Researcher: The target is dTTP/UTP pyrophosphatase, or a domain of it: MKIVLASQSPRRKELLGRLVSEFAIQPAAIDETPIKGEDPVTYVQRMAYEKAQAVVEQQTEQTLVIASDTTVVHQQQILGKPVDLADAKATLQSLSGETHQVYTAVVLKSKEREEKILAQAEVTFYPLTEQEIDTYLATGDYQDKAGSYGIQSFAGAFVKEIRGDYYSIVGFPIGAVNQSLKKFVF

The starting design is a 70-residue minibinder: GLTAQEFFLTAYKNGLMTFEEVDEMFRWMQENGGTRDDYFEYFMRQNSDELDIDNVTDEDVIDFFRRLRQ

Predicted complex (target, then binder):
């Protein structure tokens, strides 16, 4: 069975590569606009599903499509990708000394079977100085990341404690994915 | 003395943390139920003969990581 990862994320590519020797990359082009009133968990699950669905429709039989989406949530609000530097700074200031949630949904889908994963972690930041935030923002690392930070880069130094699945924070819960992969024939 | 946050911020700022080292740190924290400060104490205990933490500059941290990888 051919495996297709419906993501261009270098992090997801690297993590899936730990589990399987060969797969293709085919990003999904979908409307990622949240629905009014949609809670963050429902949103992230819908995004993973729609990405998998969009890519599987373009495949022949005997293809396993793996799609993922990650959402950062603080004070019941989705913290999306920043629109500019000021937005990223305001987001990091709001996370300073606080605990926020990270949800990652994964859908594994073939013509015959669908498996769904929802993974959660809590991340607690140290109190951050403006200088620490500005130093991080100067790296440019924040630009394409939900919550305006990546845990595997400079902003990893902001983290005091995590609870739950570390790889969910990175964006691909490899333990749960590995278990779900066992349900598919390769 | 040098705090965990100061040490790792200097290391990150200078590009001294590899993907594997970051993964190892967070996995250690998760597996041991520890904070960043707990990991720093563990990390420094494993490498303590190579850095004088009482009087540390950015250059000393950079030198420490270069020696660690030799």
């Amino acid at each position: 069975m051919k495996i297709v990862l419906a993501s261009q994320s270098p992090r997801r590519k690297e993590l899936l590569g730990r589990l399987v020797s060969e797969f293709a990359i085919q990003p999904a082009a979908i409307d990622e606009t949240p629905i009014k009133g949609e809670d963050p968990v429902t949103y992230v699950q819908r995004m993973a599903y729609e990405k998998a669905q969009a890519v599987v429709e373009q495949q022949t039989e005997q293809t396993l499509v793996i799609a993922s989406d990650t959402t950062v949530v603080h004070q019941q609000q989705i913290l999306g990708k920043p629109v500019d530097l000021a937005d990223a700074k305001a987001t990091l200031q709001s996370l300073s000394g606080e605990t926020h949630q990270v949800y990652t949904a994964v859908v594994l889908k073939s013509k015959e079977r669908e498996e769904k994963i929802l993974a959660q972690a809590e991340v607690t930041f140290y109190p951050l100085t403006e200088q620490e935030i500005d130093t991080y923002l100067a790296t440019g690392d924040y630009q394409d990341k939900a919550g305006s930070y990546g845990i595997q880069s400079f902003a990893g130094a902001f983290v005091k404690e995590i609870r739950g699945d570390y790889y969910s924070i990175v964006g691909f819960p490899i333990g749960a994915v590995n278990q779900s992969l066992k349900k598919f024939v390769f | 003395g040098l705090t965990a946050q100061e040490f790792f911020l200097t290391a990150y700022k200078n590009g001294l943390m590899t993907f594997e080292e970051v993964d190892e740190m967070f996995r250690w924290m998760q597996e041991n139920g520890g904070t960043r400060d707990d990991y720093f104490e563990y990390f420094m205990r494993q490498n303590s003969d190579e850095l004088d933490i009482d009087n540390v500059t950015d250059e000393d941290v950079i030198d420490f990581f270069r020696r660690l990888r030799q």

Where do they meet?

Modeller: The binder's first three helices cover a site that includes the target's Tyr126, Glu132 and much of the stretch from Ile151 to Tyr167, along with Arg18. Every structure and binding effect here comes from calculation, not experiment.

Researcher: The first round is F8T, in helix 1, where Phe8 only grazes the target's Ala157. Is predicted binding gained or reduced?

Modeller: Reduced, and the complex has no reliable pose. So marginal a contact hardly explains that; the ring may help support the binder's own fold.

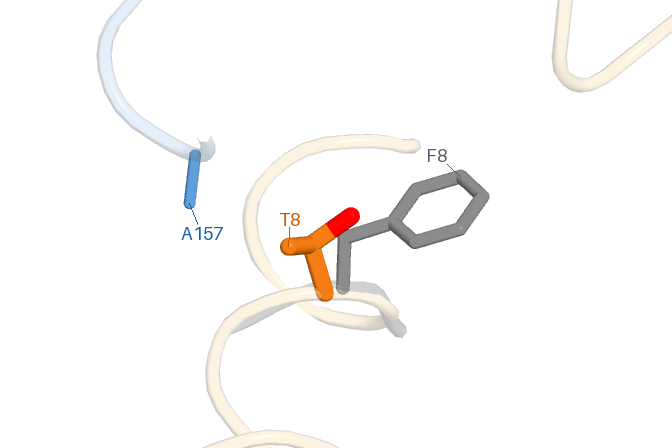
F8T beside the target's Ala157, with the old side chain gray, the new one orange and target residues blue. Here and below, any dashes link polar atoms that lie close in one sampled model; the description keeps to bonds found in a majority of the models.

Researcher: In helix 2, Phe26 nestles against the target's Ile151, Gly156, Val159, Ile162 and Tyr166. Does F26L make this a better binder?

Modeller: No, a far worse one by prediction, with no dependable placement. Leucine is hydrophobic too, but probably too small to fill this largely nonpolar pocket.

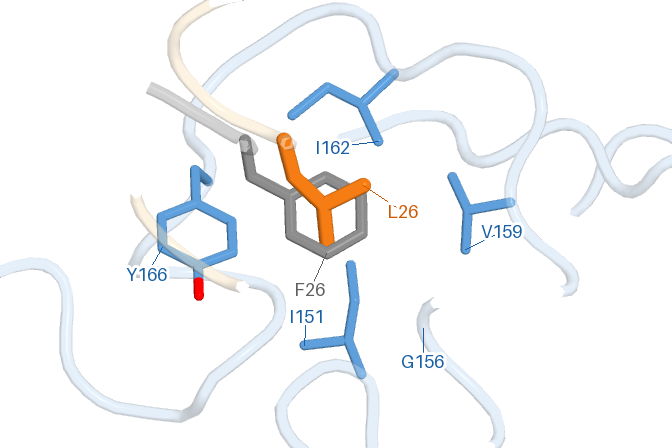
F26L laid onto the earlier pose, among the target's Ile151, Gly156, Val159, Ile162 and Tyr166.

Researcher: Would F26S, in that same pocket, make the binder better?

Modeller: Probably not; it looks far worse, and the pose is again uncertain. Small, polar serine would leave most of the space empty.

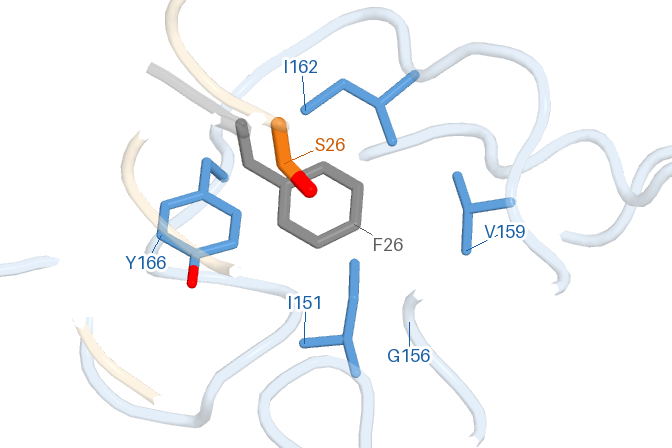
F26S superimposed on the earlier pose, with the target's Ile151, Val159, Ile162 and Tyr166.

Researcher: Next come V22R and Q30R together, both in helix 2. Val22 rests on the target's Gln152, and Gln30 hydrogen-bonds to the backbone of its Gly164. Is binding gained or reduced?

Modeller: Sharply reduced in the prediction, with no trustworthy pose. Either long, charged side chain might fit badly, but this round can't separate them.

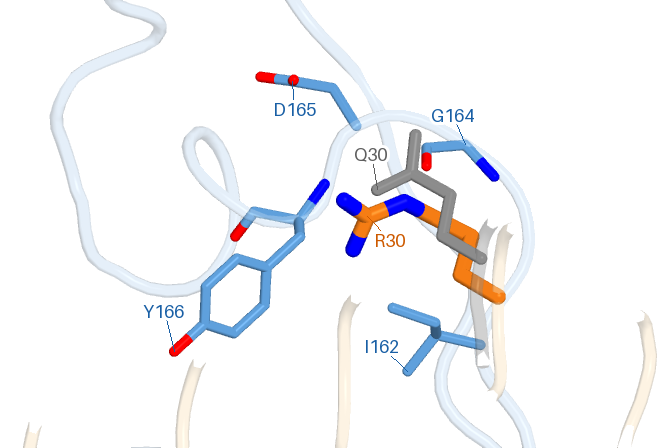
Q30R from the paired edit, laid onto the earlier pose near the target's Ile162, Gly164, Asp165 and Tyr166.

Researcher: Does Q30R alone, replacing that partner of Gly164, make a better binder?

Modeller: No, it is predicted to be far worse, and its placement stays unresolved. This edit suffices for a large loss, perhaps because arginine cannot approach the target's backbone as glutamine does.

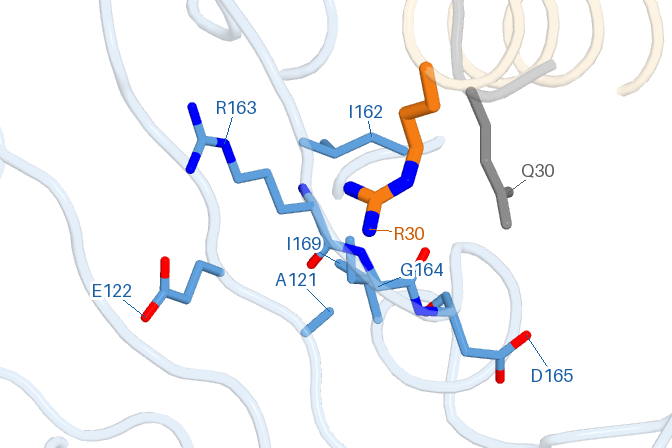
Q30R alone on the earlier pose, near the target's Ile162, Arg163, Gly164 and Asp165.

Researcher: Asp23, in helix 2, forms a salt bridge with the target's Arg18, hydrogen-bonds to Gln152 and Tyr166, and leans on Tyr166. Would D23S improve the binder?

Modeller: Probably not; it looks worse, with no firm pose. Serine lacks the charge and likely the reach to sustain that network.

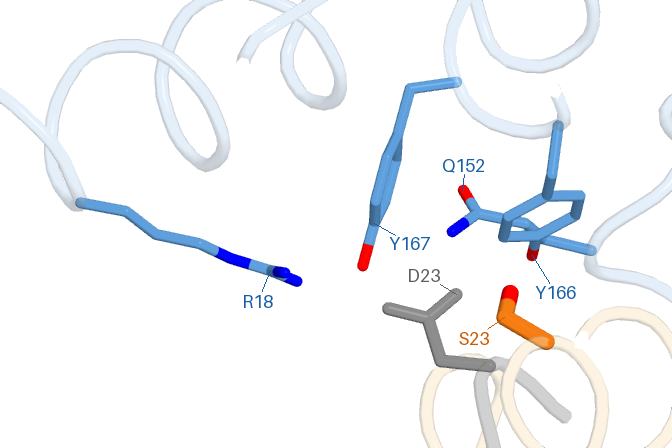
D23S overlaid on the earlier pose, with the target's Arg18, Gln152, Tyr166 and Tyr167.

Researcher: Now D23Y, in the same network, comes with R36D in helix 3. Arg36 lies against the target's Tyr126, hydrogen-bonds to the Gly156 backbone and pairs backbones with Lys160. Is binding gained or reduced?

Modeller: Greatly reduced, by prediction, and no clear pose emerges. Tyrosine cannot form the salt bridge, and aspartate is poorly suited to donating a hydrogen bond to Gly156. Either could be responsible. The starting sequence remains the working design.

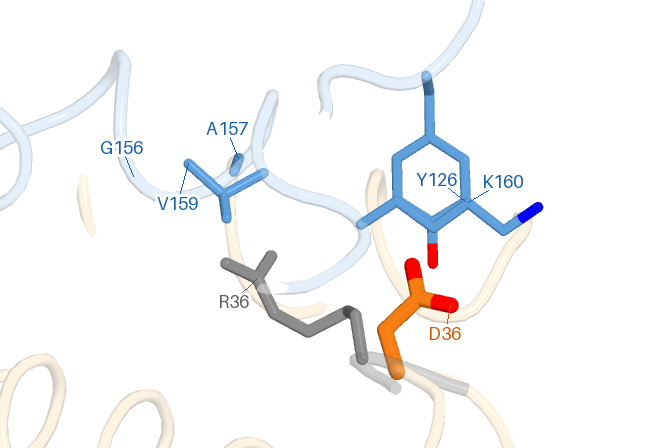
R36D from the paired edit, laid onto the earlier pose by the target's Tyr126, Gly156, Val159 and Lys160.

Researcher: Arg27, in helix 2, lies against the target's Tyr167. Does R27E make this a better binder?

Modeller: Yes, the prediction says it does. Glu27 keeps that contact and adds a hydrogen bond to Tyr167. Its carboxylate can accept from the tyrosine hydroxyl, which plausibly explains the gain. R27E enters the working design.

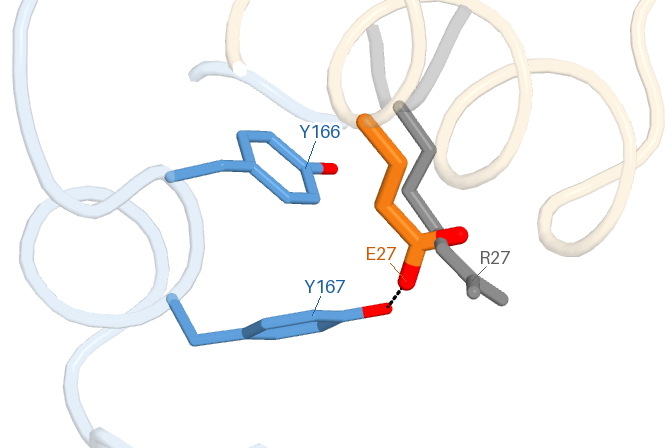
R27E beside the target's Tyr166 and Tyr167.

Researcher: In helix 1, Tyr12 covers the target's Ser153, Phe154, Gly156 and Ala157. Would Y12F make the binder better?

Modeller: Probably, yes. Phe12 touches the same residues, so the contacts don't explain the improvement. The hydroxyl had no hydrogen bond to the target, and removing it may avoid the cost of shielding a polar group from water. Y12F is carried forward too.

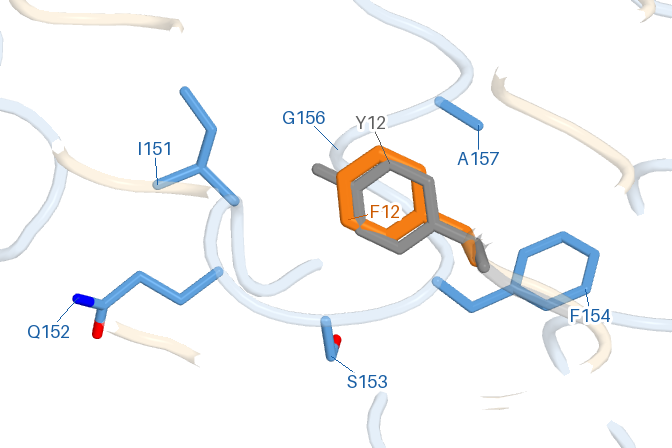
Y12F against the target's Ser153, Phe154, Gly156 and Ala157.

Researcher: Is binding gained or reduced with V22Y, where valine meets the target's Gln152?

Modeller: The computed binding is heavily reduced, and the pose becomes unreliable. A large ring may crowd a space suited to compact valine.

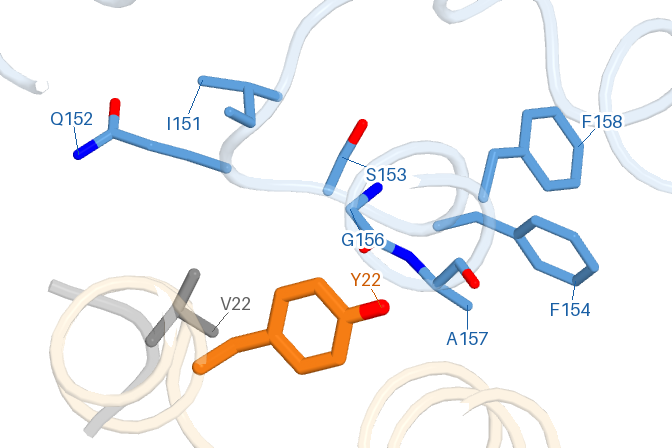
V22Y laid onto the earlier pose, near the target's Ile151, Gln152 and Ser153.

Researcher: Phe26 still occupies its pocket. With Glu27 and Phe12 in place, does F26L make a better binder?

Modeller: No, a much worse one in the model, again without a credible pose. The gains elsewhere don't seem to compensate for losing the ring.

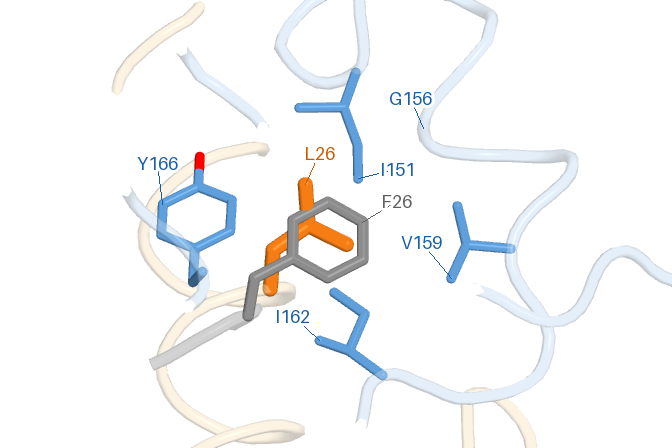
F26L among the target's Ile151, Gly156, Val159, Ile162 and Tyr166.

Researcher: Glu27 both touches and hydrogen-bonds to the target's Tyr167. Would E27D make the binder better?

Modeller: Probably not; it looks far worse. Yet Asp27 keeps both interactions, and the binder's Gln5 regains a hydrogen bond to the target's Glu132, so the contacts leave the drop unexplained. Aspartate is shorter and less favorable in helices, which may matter.

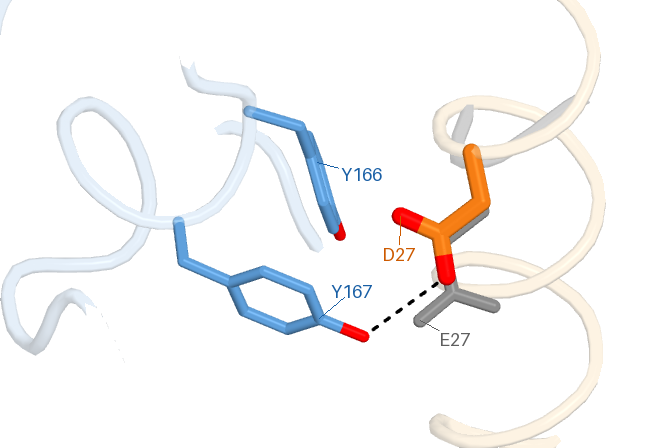
E27D next to the target's Tyr166 and Tyr167.

Researcher: In the working design, Gln30 now sits against the target's Gly164 and hydrogen-bonds to the Tyr166 backbone. Is predicted binding gained or reduced with Q30D?

Modeller: Reduced, by a lot, with no settled pose. Both a longer positive residue and a shorter negative one fare badly here, suggesting that glutamine's length and neutral amide suit this backbone.

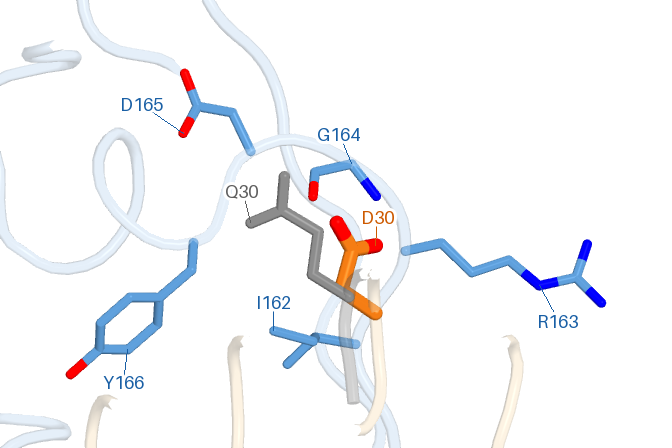
Q30D placed on the earlier pose, beside the target's Gly164, Asp165 and Tyr166.

Researcher: Does F26Y, adding a hydroxyl to the ring in the Ile151 and Val159 pocket, make a better binder?

Modeller: No, a worse one as modelled, though the loss is smaller than with leucine or serine. Tyr26 keeps most of the packing and hydrogen-bonds to the backbones of the target's Ile151 and Gly156. Those bonds may not repay burying the hydroxyl. The pocket seems to prefer a plain aromatic ring.

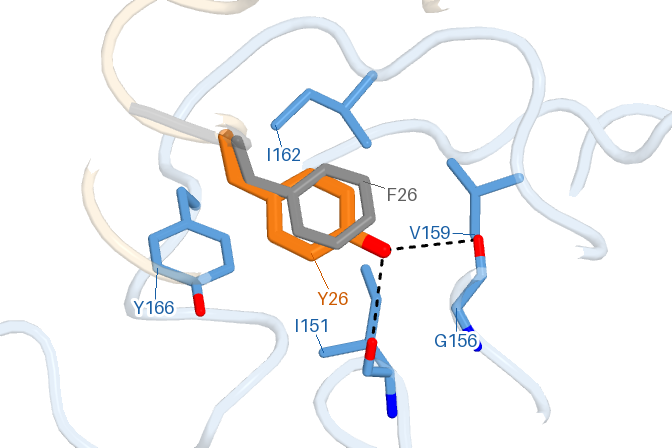
F26Y with the target's Ile151, Gly156, Val159, Ile162 and Tyr166.

Researcher: Leu9, in helix 1, contacts the target's Glu132, Phe154 and Ala157. Would L9F make the binder better?

Modeller: Probably not; it looks about unchanged. Phe9 meets the same residues, and the binder's Lys13 picks up a contact with the target's Thr135. This patch apparently accepts either hydrophobic shape. The working design keeps leucine.

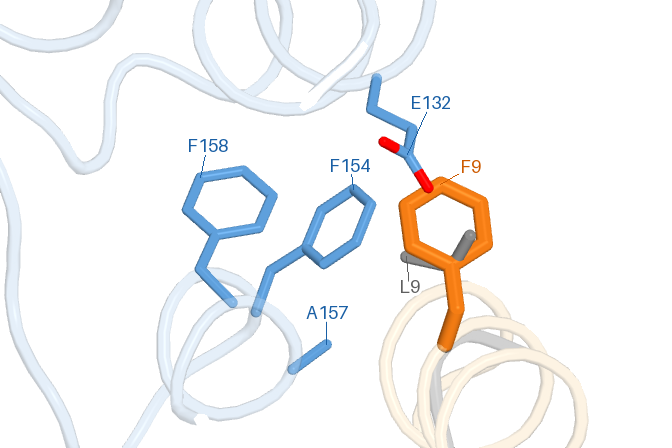
L9F near the target's Glu132, Phe154, Ala157 and Phe158.

Researcher: This round combines T10V and R36Q. Thr10, in helix 1, has no lasting contact with the target. Arg36 now touches the target's Tyr126 and Lys160, hydrogen-bonds to the Gly156 and Val159 backbones, and pairs backbones with Lys160. Is binding gained or reduced?

Modeller: Gained, according to the prediction. Val10 also makes no lasting contact. Gln36 keeps the hydrogen bonds and the Tyr126 contact, while the binder's Thr35 takes over packing against Lys160. The binder's Asp37 gains hydrogen bonds to Tyr126, one involving backbone, and Gln30 loses touch with Gly164.

Removing a positive charge beside Lys160 could help, but so could an effect of valine within the binder, and neither edit appears alone. Both join the working design.

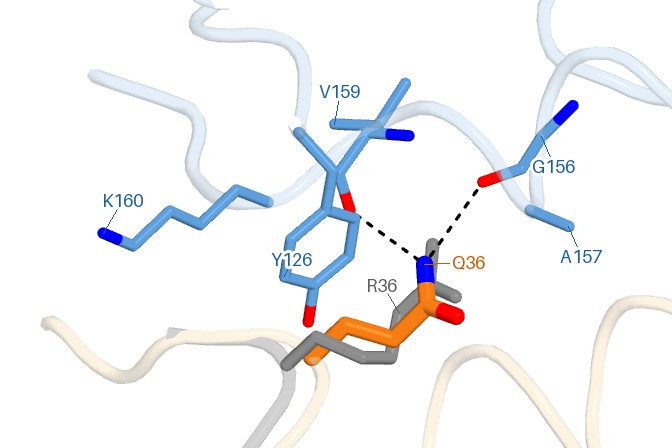
R36Q with the target's Tyr126, Gly156, Val159 and Lys160.

Researcher: Next are Q5R and Q36L. Gln5, in helix 1, rests on the target's Tyr126 and hydrogen-bonds to Glu132, while Gln36 makes the contacts just described. Does the pair make a better binder?

Modeller: No, it is expected to be worse. Arg5 forms a salt bridge with Glu132, and both new residues still touch Tyr126. Leu36 keeps the backbone pairing with Lys160 but cannot hydrogen-bond to Gly156 and Val159. The binder's Leu9 also leaves Glu132 and Asp37 loses its backbone bond to Tyr126, though Gln30 returns to Gly164. The lost hydrogen bonds are a plausible cause, but the two edits' shares are unknown.

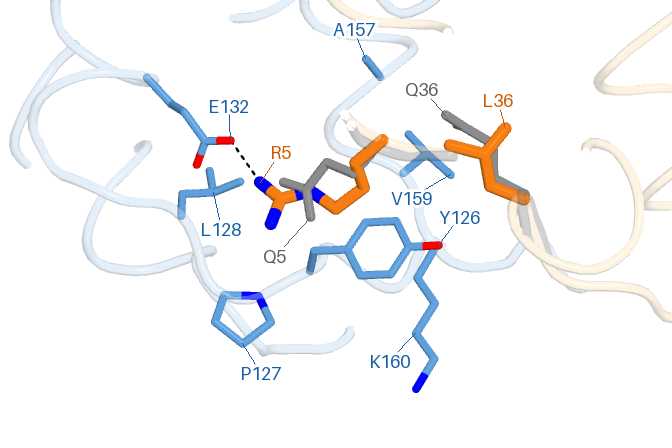
Q5R and Q36L near the target's Tyr126, Glu132, Val159 and Lys160.

Researcher: Phe19, in helix 2, lies against the target's Gln152. Would F19D make the binder better?

Modeller: Probably not; it looks much the same. Asp19 has no persistent target contact, while the binder's Gln30 again touches Gly164. The ring's contact appears to contribute little. The edit is not kept.

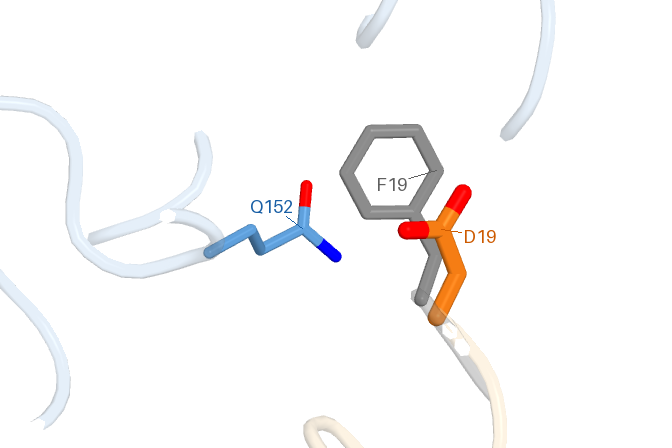
F19D beside the target's Gln152.

Researcher: Which design comes out best overall?

Modeller: The one carrying T10V, Y12F, R27E and R36Q. It is predicted to be far better than the start, and its interface is modelled with confidence.

Its sequence is: GLTAQEFFLVAFKNGLMTFEEVDEMFEWMQENGGTQDDYFEYFMRQNSDELDIDNVTDEDVIDFFRRLRQ

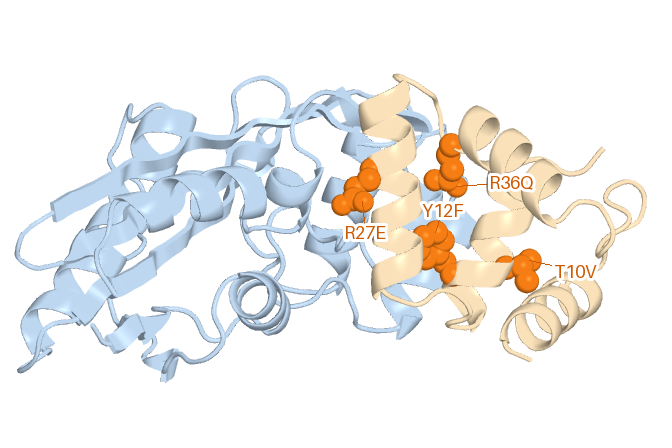
The final complex, with the target pale blue, the binder pale orange and side chains that differ from the start as orange spheres.

Researcher: What does this target want from a binder?

Modeller: The predictions favor phenylalanine at binder position 26, filling the pocket around the target's Ile151, Val159 and Ile162, and another at 12, over Phe154 and Ala157. Around those rings they favor well-matched polar groups: Asp23 for the target's Arg18, Gln152 and Tyr166, Glu27 for Tyr167, and Gln30 for the backbone near Tyr166. Gln36 bonding to the Gly156 and Val159 backbones also looks suitable, though the evidence comes from paired edits. Position 9 takes leucine or phenylalanine, and 19 tolerates losing its ring.

They disfavor smaller side chains at 26, a hydroxyl on either central ring, tyrosine's bulk at 22, serine at 23, aspartate at 27, arginine or aspartate at 30, and threonine in place of Phe8. Size and fit seem to matter more than simply adding a hydrogen bond or salt bridge.